# Editing a nanobody against an SCP2 domain-containing protein

The nanobody covers a patch of strands and adjoining loops, mixing charged and hydrophobic side chains, on an SCP2 domain-containing protein from Actinomycetota. All structures and outcomes here are computed, and none is measured.

Target sequence: MSNPDSRTAVETALKHLLEQVPALKPLKLIAAAEVHGGRDTQLVRIEMPGPKVTKELAPDARVTLDIRRDVLNDLVDADIQSWVRAWNTGRFKATGVDQYLKLIGQVVGKTAERARQHQGAKYKH

Starting nanobody: QVQLVESGGGLVQAGGSLRLSCAASGFTVRGYLMAWYRQAPGKEREWVAAIAATSGLTKYADSVKGRFTISRDNAKNTVYLQMNSLKPEDTAVYYCYVLYNSDYWGQGTQVTVSA

Here is the predicted structure of the unmutated complex.
Amino acid sequence: MSNPDSRTAVETALKHLLEQVPALKPLKLIAAAEVHGGRDTQLVRIEMPGPKVTKELAPDARVTLDIRRDVLNDLVDADIQSWVRAWNTGRFKATGVDQYLKLIGQVVGKTAERARQHQGAKYKH
Amino acid sequence: QVQLVESGGGLVQAGGSLRLSCAASGFTVRGYLMAWYRQAPGKEREWVAAIAATSGLTKYADSVKGRFTISRDNAKNTVYLQMNSLKPEDTAVYYCYVLYNSDYWGQGTQVTVSA
């Protein structure tokens, strides 16, 4: 099978992330993703909870994700640590309402810290 | 400080055209979702048109498709709404909008379309 379209890649990544960060599942949010591949940009609307993911411009978005398709491909099946590293090193950008960005960052960061501590305990033995 | 200032409203006969401008300051319009809304007397504010944050792709409310065009001029830090084939039902105060770190709105510009 060839690579999925950007809508499908975003949906897959989001569902995988929500399994890793269940605290985000009830979040009420409309988000937009602009996925850049070569000369094209794909627009994706994300409605949470659900999630419902559609190929369209989201004028009602409260948060916008700006990501290259190759970066999305690298992250689609990645663990939460890889997403945090990509964020911290500027591999993608998120803009929008500070309150939502802060909440998501806090929940994701806490989840990533717990996962890192679990991995660190394994290596210390 | 984020500020949006609309201009270009006025009185026009049905079938006419107007071009609204939204001059932005405190941020660059490049990279942010921007939109136009309108509010007629006694009605709730409604979305009219939007332009995507980075791609320049656009979306329109069904009531204005084919008649209105949103555009962005990054050099002038300005967003426009070209309104053609105006109808009396387009009469409203038109507001420029940006999602930056919060919702920001302009003061509005009145558009009045006479029969």

Numbering runs sequentially along each chain, without an antibody scheme. Residues belong to the binder unless marked as the target's. Each design is built on, and compared with, the best so far, called the reference.

## p.Leu33Ile and p.Tyr100His

Predicted affinity is much lower with this pair. In CDR1, Leu33 rests on target Pro59, whereas isoleucine meets target Leu57. In CDR3, His100 lacks the tyrosine's backbone hydrogen bond to target Gly96. Backbone bonds from Ser55 and Asn101 also vanish, suggesting a disturbance across the interface.

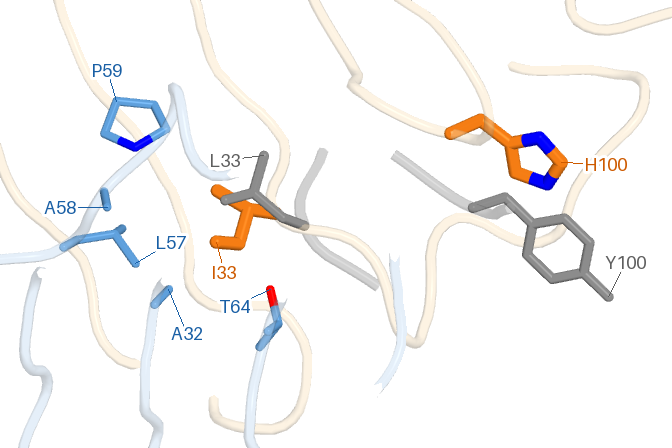
Edits p.Leu33Ile and p.Tyr100His near target Leu57 and Pro59, with old side chains gray, new ones orange and target residues blue. The close-ups each come from a single predicted structure, whose polar contacts are dashed; only those that persist from model to model count as bonds in the text.

## p.Lys59Arg and p.Tyr100Asn

The modelled interaction gets far weaker. Lys59, in CDR2, forms a salt bridge with target Glu56 and a hydrogen bond to the backbone of target Leu57. Arginine keeps the charge but changes its shape. The variant cannot be placed reliably, so the cause stays open.

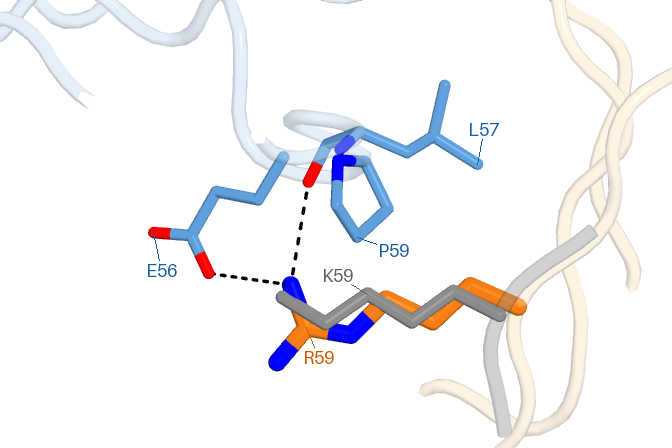
Edit p.Lys59Arg beside target Glu56, Leu57 and Pro59.

## p.Thr54Ile and p.Leu57Lys

These CDR2 edits are predicted to be helpful. Ile54 gives up threonine's side-chain hydrogen bonds to target Glu34 and His36, but keeps the backbone bond to Glu34 and lies against both residues and target Asp66.

Lys57 preserves the leucine's contact with target Leu43, adding a salt bridge to target Asp40 and a hydrogen bond to the backbone of target Thr41. Lysine's hydrocarbon stem and charged tip plausibly suit this mixed surface, though either edit could drive the gain. This design becomes the reference.

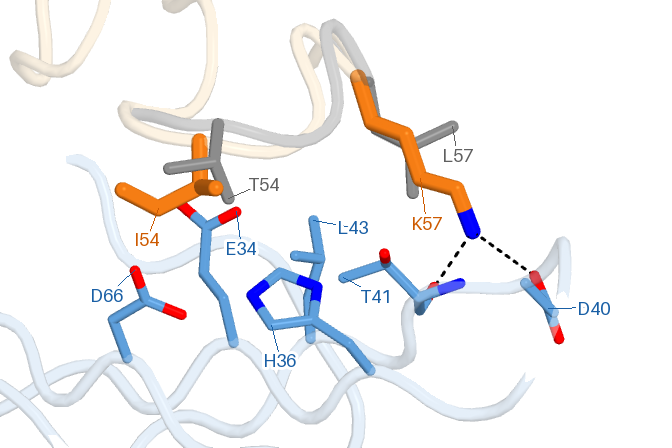
Edits p.Thr54Ile and p.Leu57Lys among target Glu34, His36, Asp40, Thr41, Leu43 and Asp66.

## p.Leu33Phe and p.Tyr100Arg

Together these are predicted to be very harmful, and no dependable pose emerges. Tyr100 only grazes the target in this reference, while Leu33 sits on target Pro59, where a rigid aromatic ring may fit poorly.

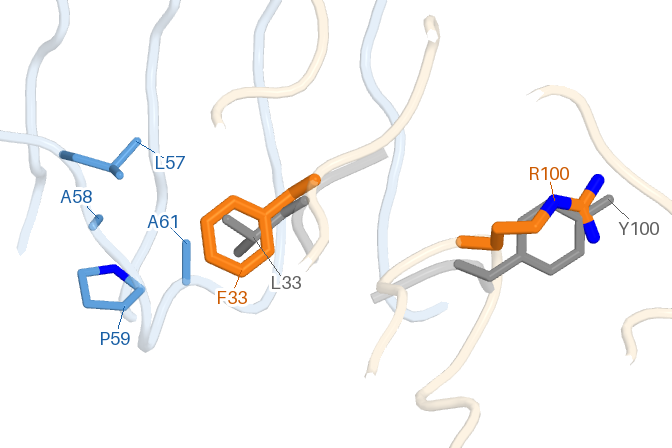
Edits p.Leu33Phe and p.Tyr100Arg, with target Leu57, Pro59 and Ala61.

## p.Ala53Pro and p.Asp103Glu

The modelled interaction gets stronger. Proline, which has no backbone NH, trades Ala53's hydrogen bond to target Glu34 for packing on target Thr64, and may stiffen CDR2. In CDR3, the longer Glu103 keeps the salt bridge to target Arg62 and also leans against it. Tyr32 now touches target Thr95. Both edits enter the reference, their separate contributions unknown.

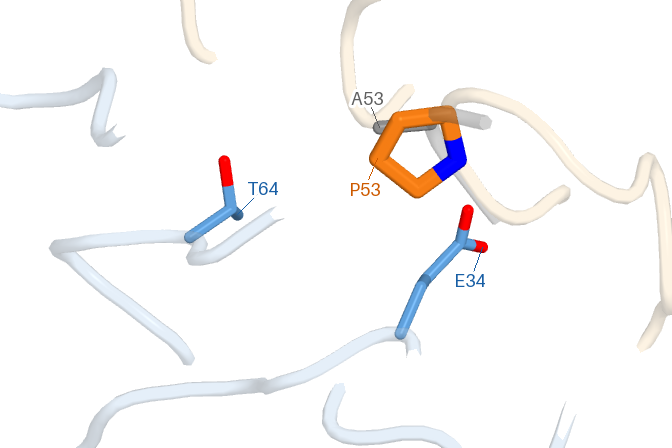
Edit p.Ala53Pro beside target Glu34 and Thr64.

## p.Tyr32Gln, p.Pro53Thr and p.Leu99Val

Predicted affinity falls sharply, and the binder's placement is uncertain. The original residues pack on target Thr95, Thr64, and Arg62 with Gly96, respectively. Smaller or more polar replacements may cover these spots less well.

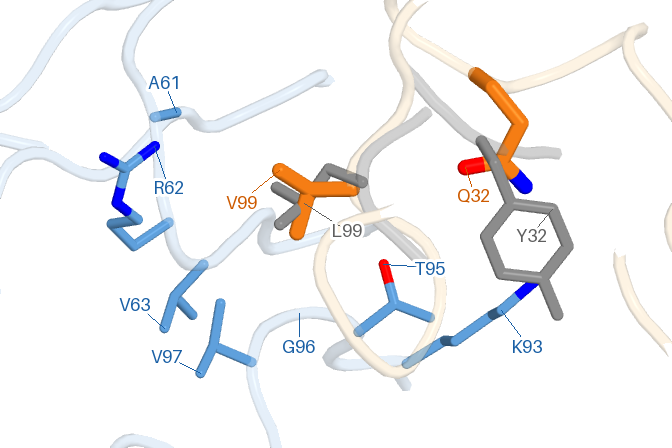
Edits p.Leu99Val and p.Tyr32Gln near target Arg62, Thr95 and Gly96.

## p.Ile54Arg, p.Tyr100Leu and p.Ser102Phe

This combination is predicted to be very harmful. Arg54 gains a salt bridge to target Asp66 but loses its backbone bond to target Glu34, and Ser55 loses its bonds there too. Leu100 lacks the backbone bond to target Gly96, and Phe102 finds no lasting partner. The new charge pair apparently cannot offset the losses.

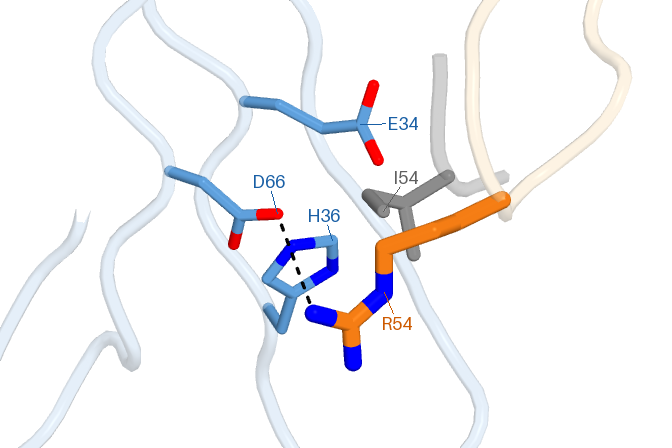
Edit p.Ile54Arg with target Glu34, His36 and Asp66.

## p.Leu33Val, p.Ile54Leu and p.Thr58Tyr

The modelled interaction becomes much weaker, with no trustworthy pose. Valine shortens the side chain on target Pro59, leucine moves the branch point beside target His36, and tyrosine adds bulk where Thr58 hardly reaches the target. Any of these could be responsible.

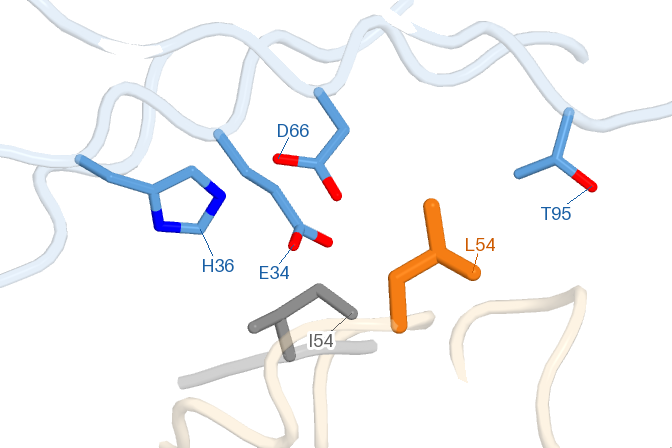
Edit p.Ile54Leu near target Glu34, His36 and Asp66.

## p.Met34Ala and p.Tyr100Gly

These edits are predicted to be harmless, leaving the result about level. Position 34 has no stable target contact before or after. Gly100 loses the backbone bond to target Gly96, which suggests that neither this bond nor the tyrosine ring is essential. The reference stays unchanged.

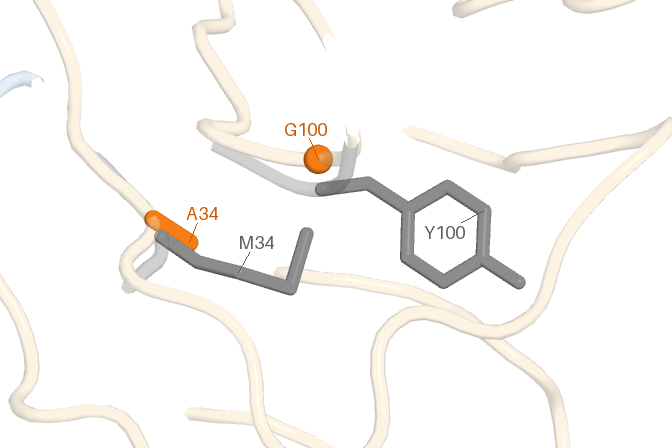
Edits p.Tyr100Gly and p.Met34Ala, with no target residue close enough to draw.

## p.Leu99Lys and p.Tyr100Gln

Predicted affinity is far lower, and the pose is unresolved. Leu99 lies against target Arg62 and Gly96, so lysine might bring two positive charges together. The glutamine's share cannot be separated.

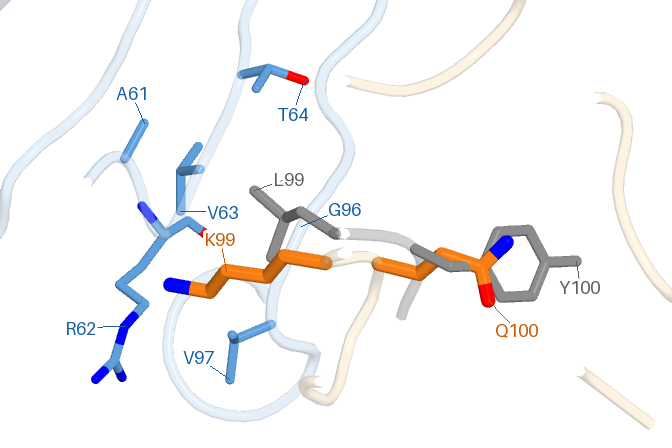
Edits p.Leu99Lys and p.Tyr100Gln overlaid on the reference pose, near target Arg62 and Gly96.

## p.Tyr32Leu, p.Tyr97Arg and p.Tyr100Gly

Predicted affinity is higher with these three. Tyr97, in CDR3, merely brushes target Ala61. Arg97 donates hydrogen bonds to the backbone of target Pro59 and Ala61 and packs on target Asp60, despite the nearby positive charge of target Arg62. Leu32 and Gly100 make little contact.

Elsewhere, framework Tyr37 bonds to the backbone of target Pro59 and Leu33 reaches target Thr64, while Lys59 loses its salt bridge. Arginine's grip on the loop is a plausible source of the gain, though it is not tested alone. All three edits join the reference.

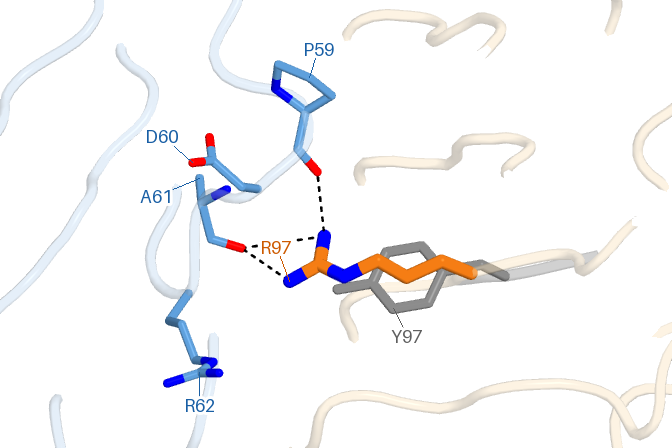
Edit p.Tyr97Arg beside target Pro59, Asp60, Ala61 and Arg62.

## p.Ile54Leu and p.Ser55Gly

The pair is predicted to be strongly harmful and yields no reliable pose. Both original residues hold target Glu34 through their backbones. Glycine removes the serine hydroxyl that also bonds to it, and may loosen the loop, while leucine reshapes the packing on target His36.

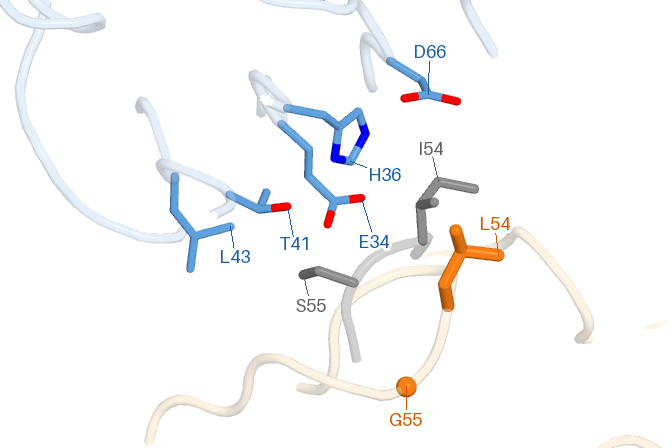
Edits p.Ile54Leu and p.Ser55Gly overlaid on the reference pose, near target Glu34, His36 and Thr41.

## p.Pro53Arg and p.Ile54Val

Here the modelled interaction weakens greatly, leaving the pose in doubt. Arginine replaces a compact ring on target Thr64 with a long charged chain, and valine trims the side chain spanning target Glu34, His36 and Asp66. Both may spoil a close fit.

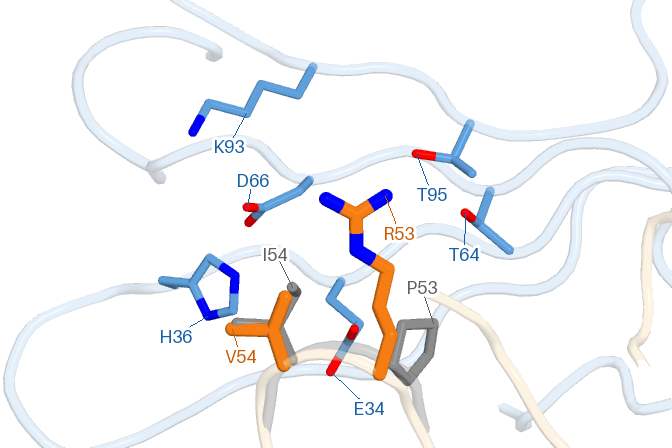
Edits p.Ile54Val and p.Pro53Arg overlaid on the reference pose, near target His36, Thr64 and Asp66.

## p.Pro53Ser and p.Lys57His

Much lower affinity is predicted, without a settled pose. Histidine is shorter than lysine and mostly neutral, so it probably cannot keep the salt bridge to target Asp40. Serine also removes proline's rigidity beside target Thr64.

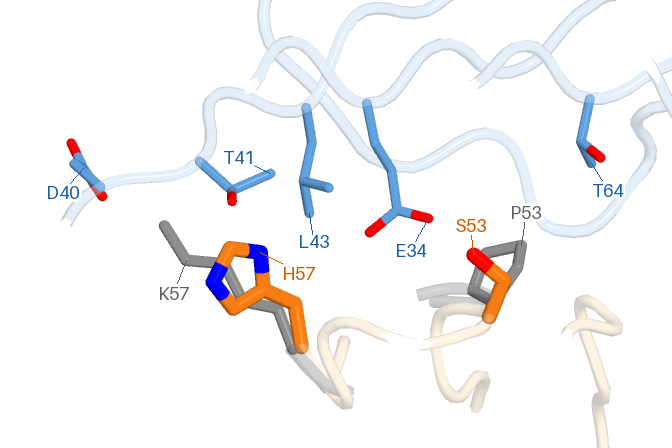
Edits p.Lys57His and p.Pro53Ser overlaid on the reference pose, near target Asp40, Leu43 and Thr64.

## p.Leu33Met and p.Pro53His

These edits are predicted to do great harm, and the complex cannot be modelled with confidence. Leu33 and Pro53 both touch target Thr64, so a longer methionine and a bulkier histidine might crowd it.

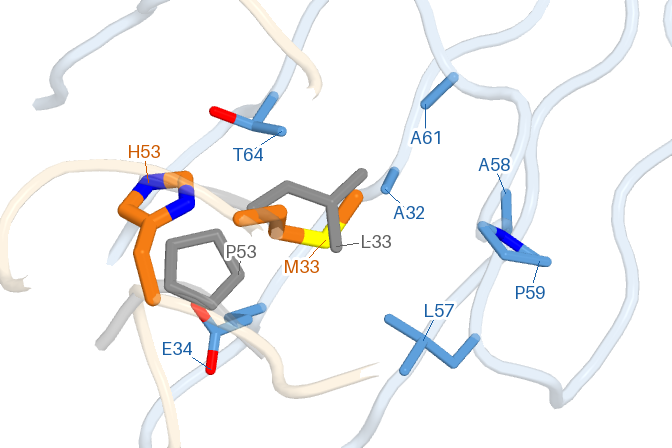
Edits p.Leu33Met and p.Pro53His overlaid on the reference pose, near target Pro59 and Thr64.

## p.Leu33Lys and p.Arg97Leu

Predicted affinity drops steeply, and no clear pose results. Lysine puts a charge where leucine covers target Pro59, while a leucine side chain cannot donate Arg97's hydrogen bonds. Each site probably needs the chemistry it has just lost.

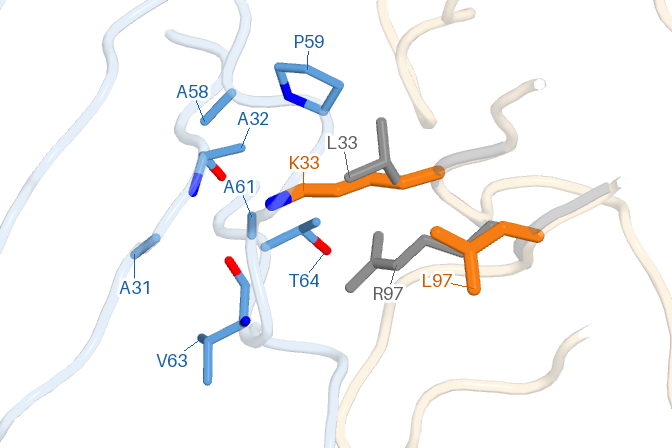
Edits p.Leu33Lys and p.Arg97Leu overlaid on the reference pose, near target Pro59, Ala61 and Thr64.

## p.Ala50Val and p.Ala52Val

The modelled interaction is far weaker, with an uncertain pose. In CDR2, Ala50 sits against target Leu57 and Pro59, and Ala52 against target Glu34. There may be no room for the added methyl groups.

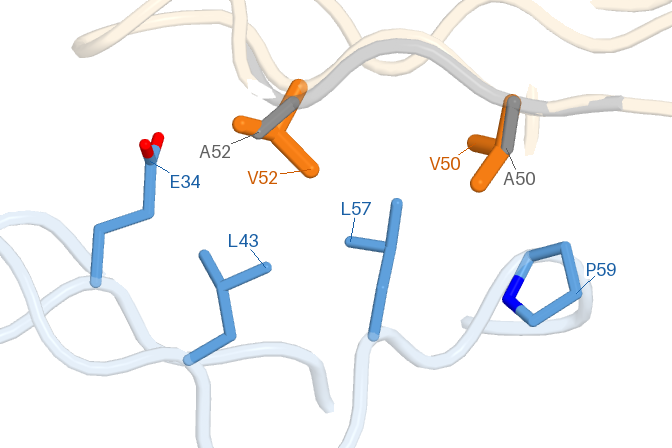
Edits p.Ala50Val and p.Ala52Val overlaid on the reference pose, near target Glu34, Leu57 and Pro59.

## What this target wants from a binder

The best design carries p.Tyr32Leu, p.Ala53Pro, p.Thr54Ile, p.Leu57Lys, p.Tyr97Arg, p.Tyr100Gly and p.Asp103Glu. Its interface is modelled confidently, and its predicted affinity is much higher than the starting nanobody's.

Final nanobody: QVQLVESGGGLVQAGGSLRLSCAASGFTVRGLLMAWYRQAPGKEREWVAAIAPISGKTKYADSVKGRFTISRDNAKNTVYLQMNSLKPEDTAVYYCRVLGNSEYWGQGTQVTVSA

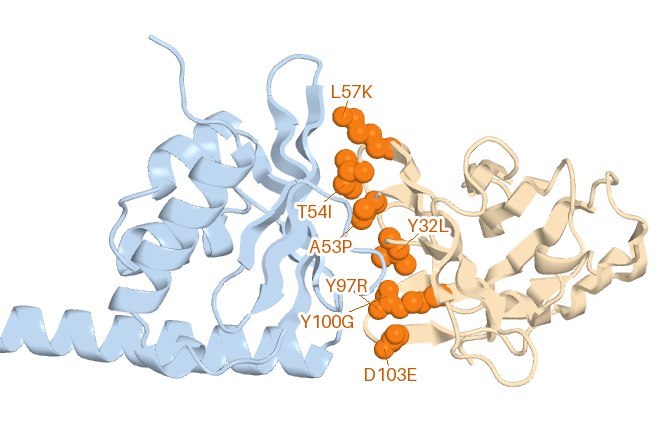
The final complex, with target pale blue, binder pale orange and side chains that differ from the start as orange spheres.

Around target Pro59, the predictions favor hydrophobic packing from Leu33, Trp47 and a small Ala50, with Tyr37 and Arg97 donating hydrogen bonds to the loop's backbone. Along the target's strands, they favor compact Ala52 and Pro53, then Ile54 and Ser55 holding target Glu34, and a long, positive Lys57 reaching target Asp40. Near target Arg62, they favor hydrophobic Leu99 and acidic Glu103, with Asn101 pairing backbones with target Asp98. Position 100 can do without a side chain.

Because the edits come in groups, the warnings are tentative. The predictions argue against replacing Leu33 or Ile54, even with similar residues, against enlarging Ala50 and Ala52, against a positive charge at 99, and against gaining a salt bridge at the expense of the bonds to target Glu34.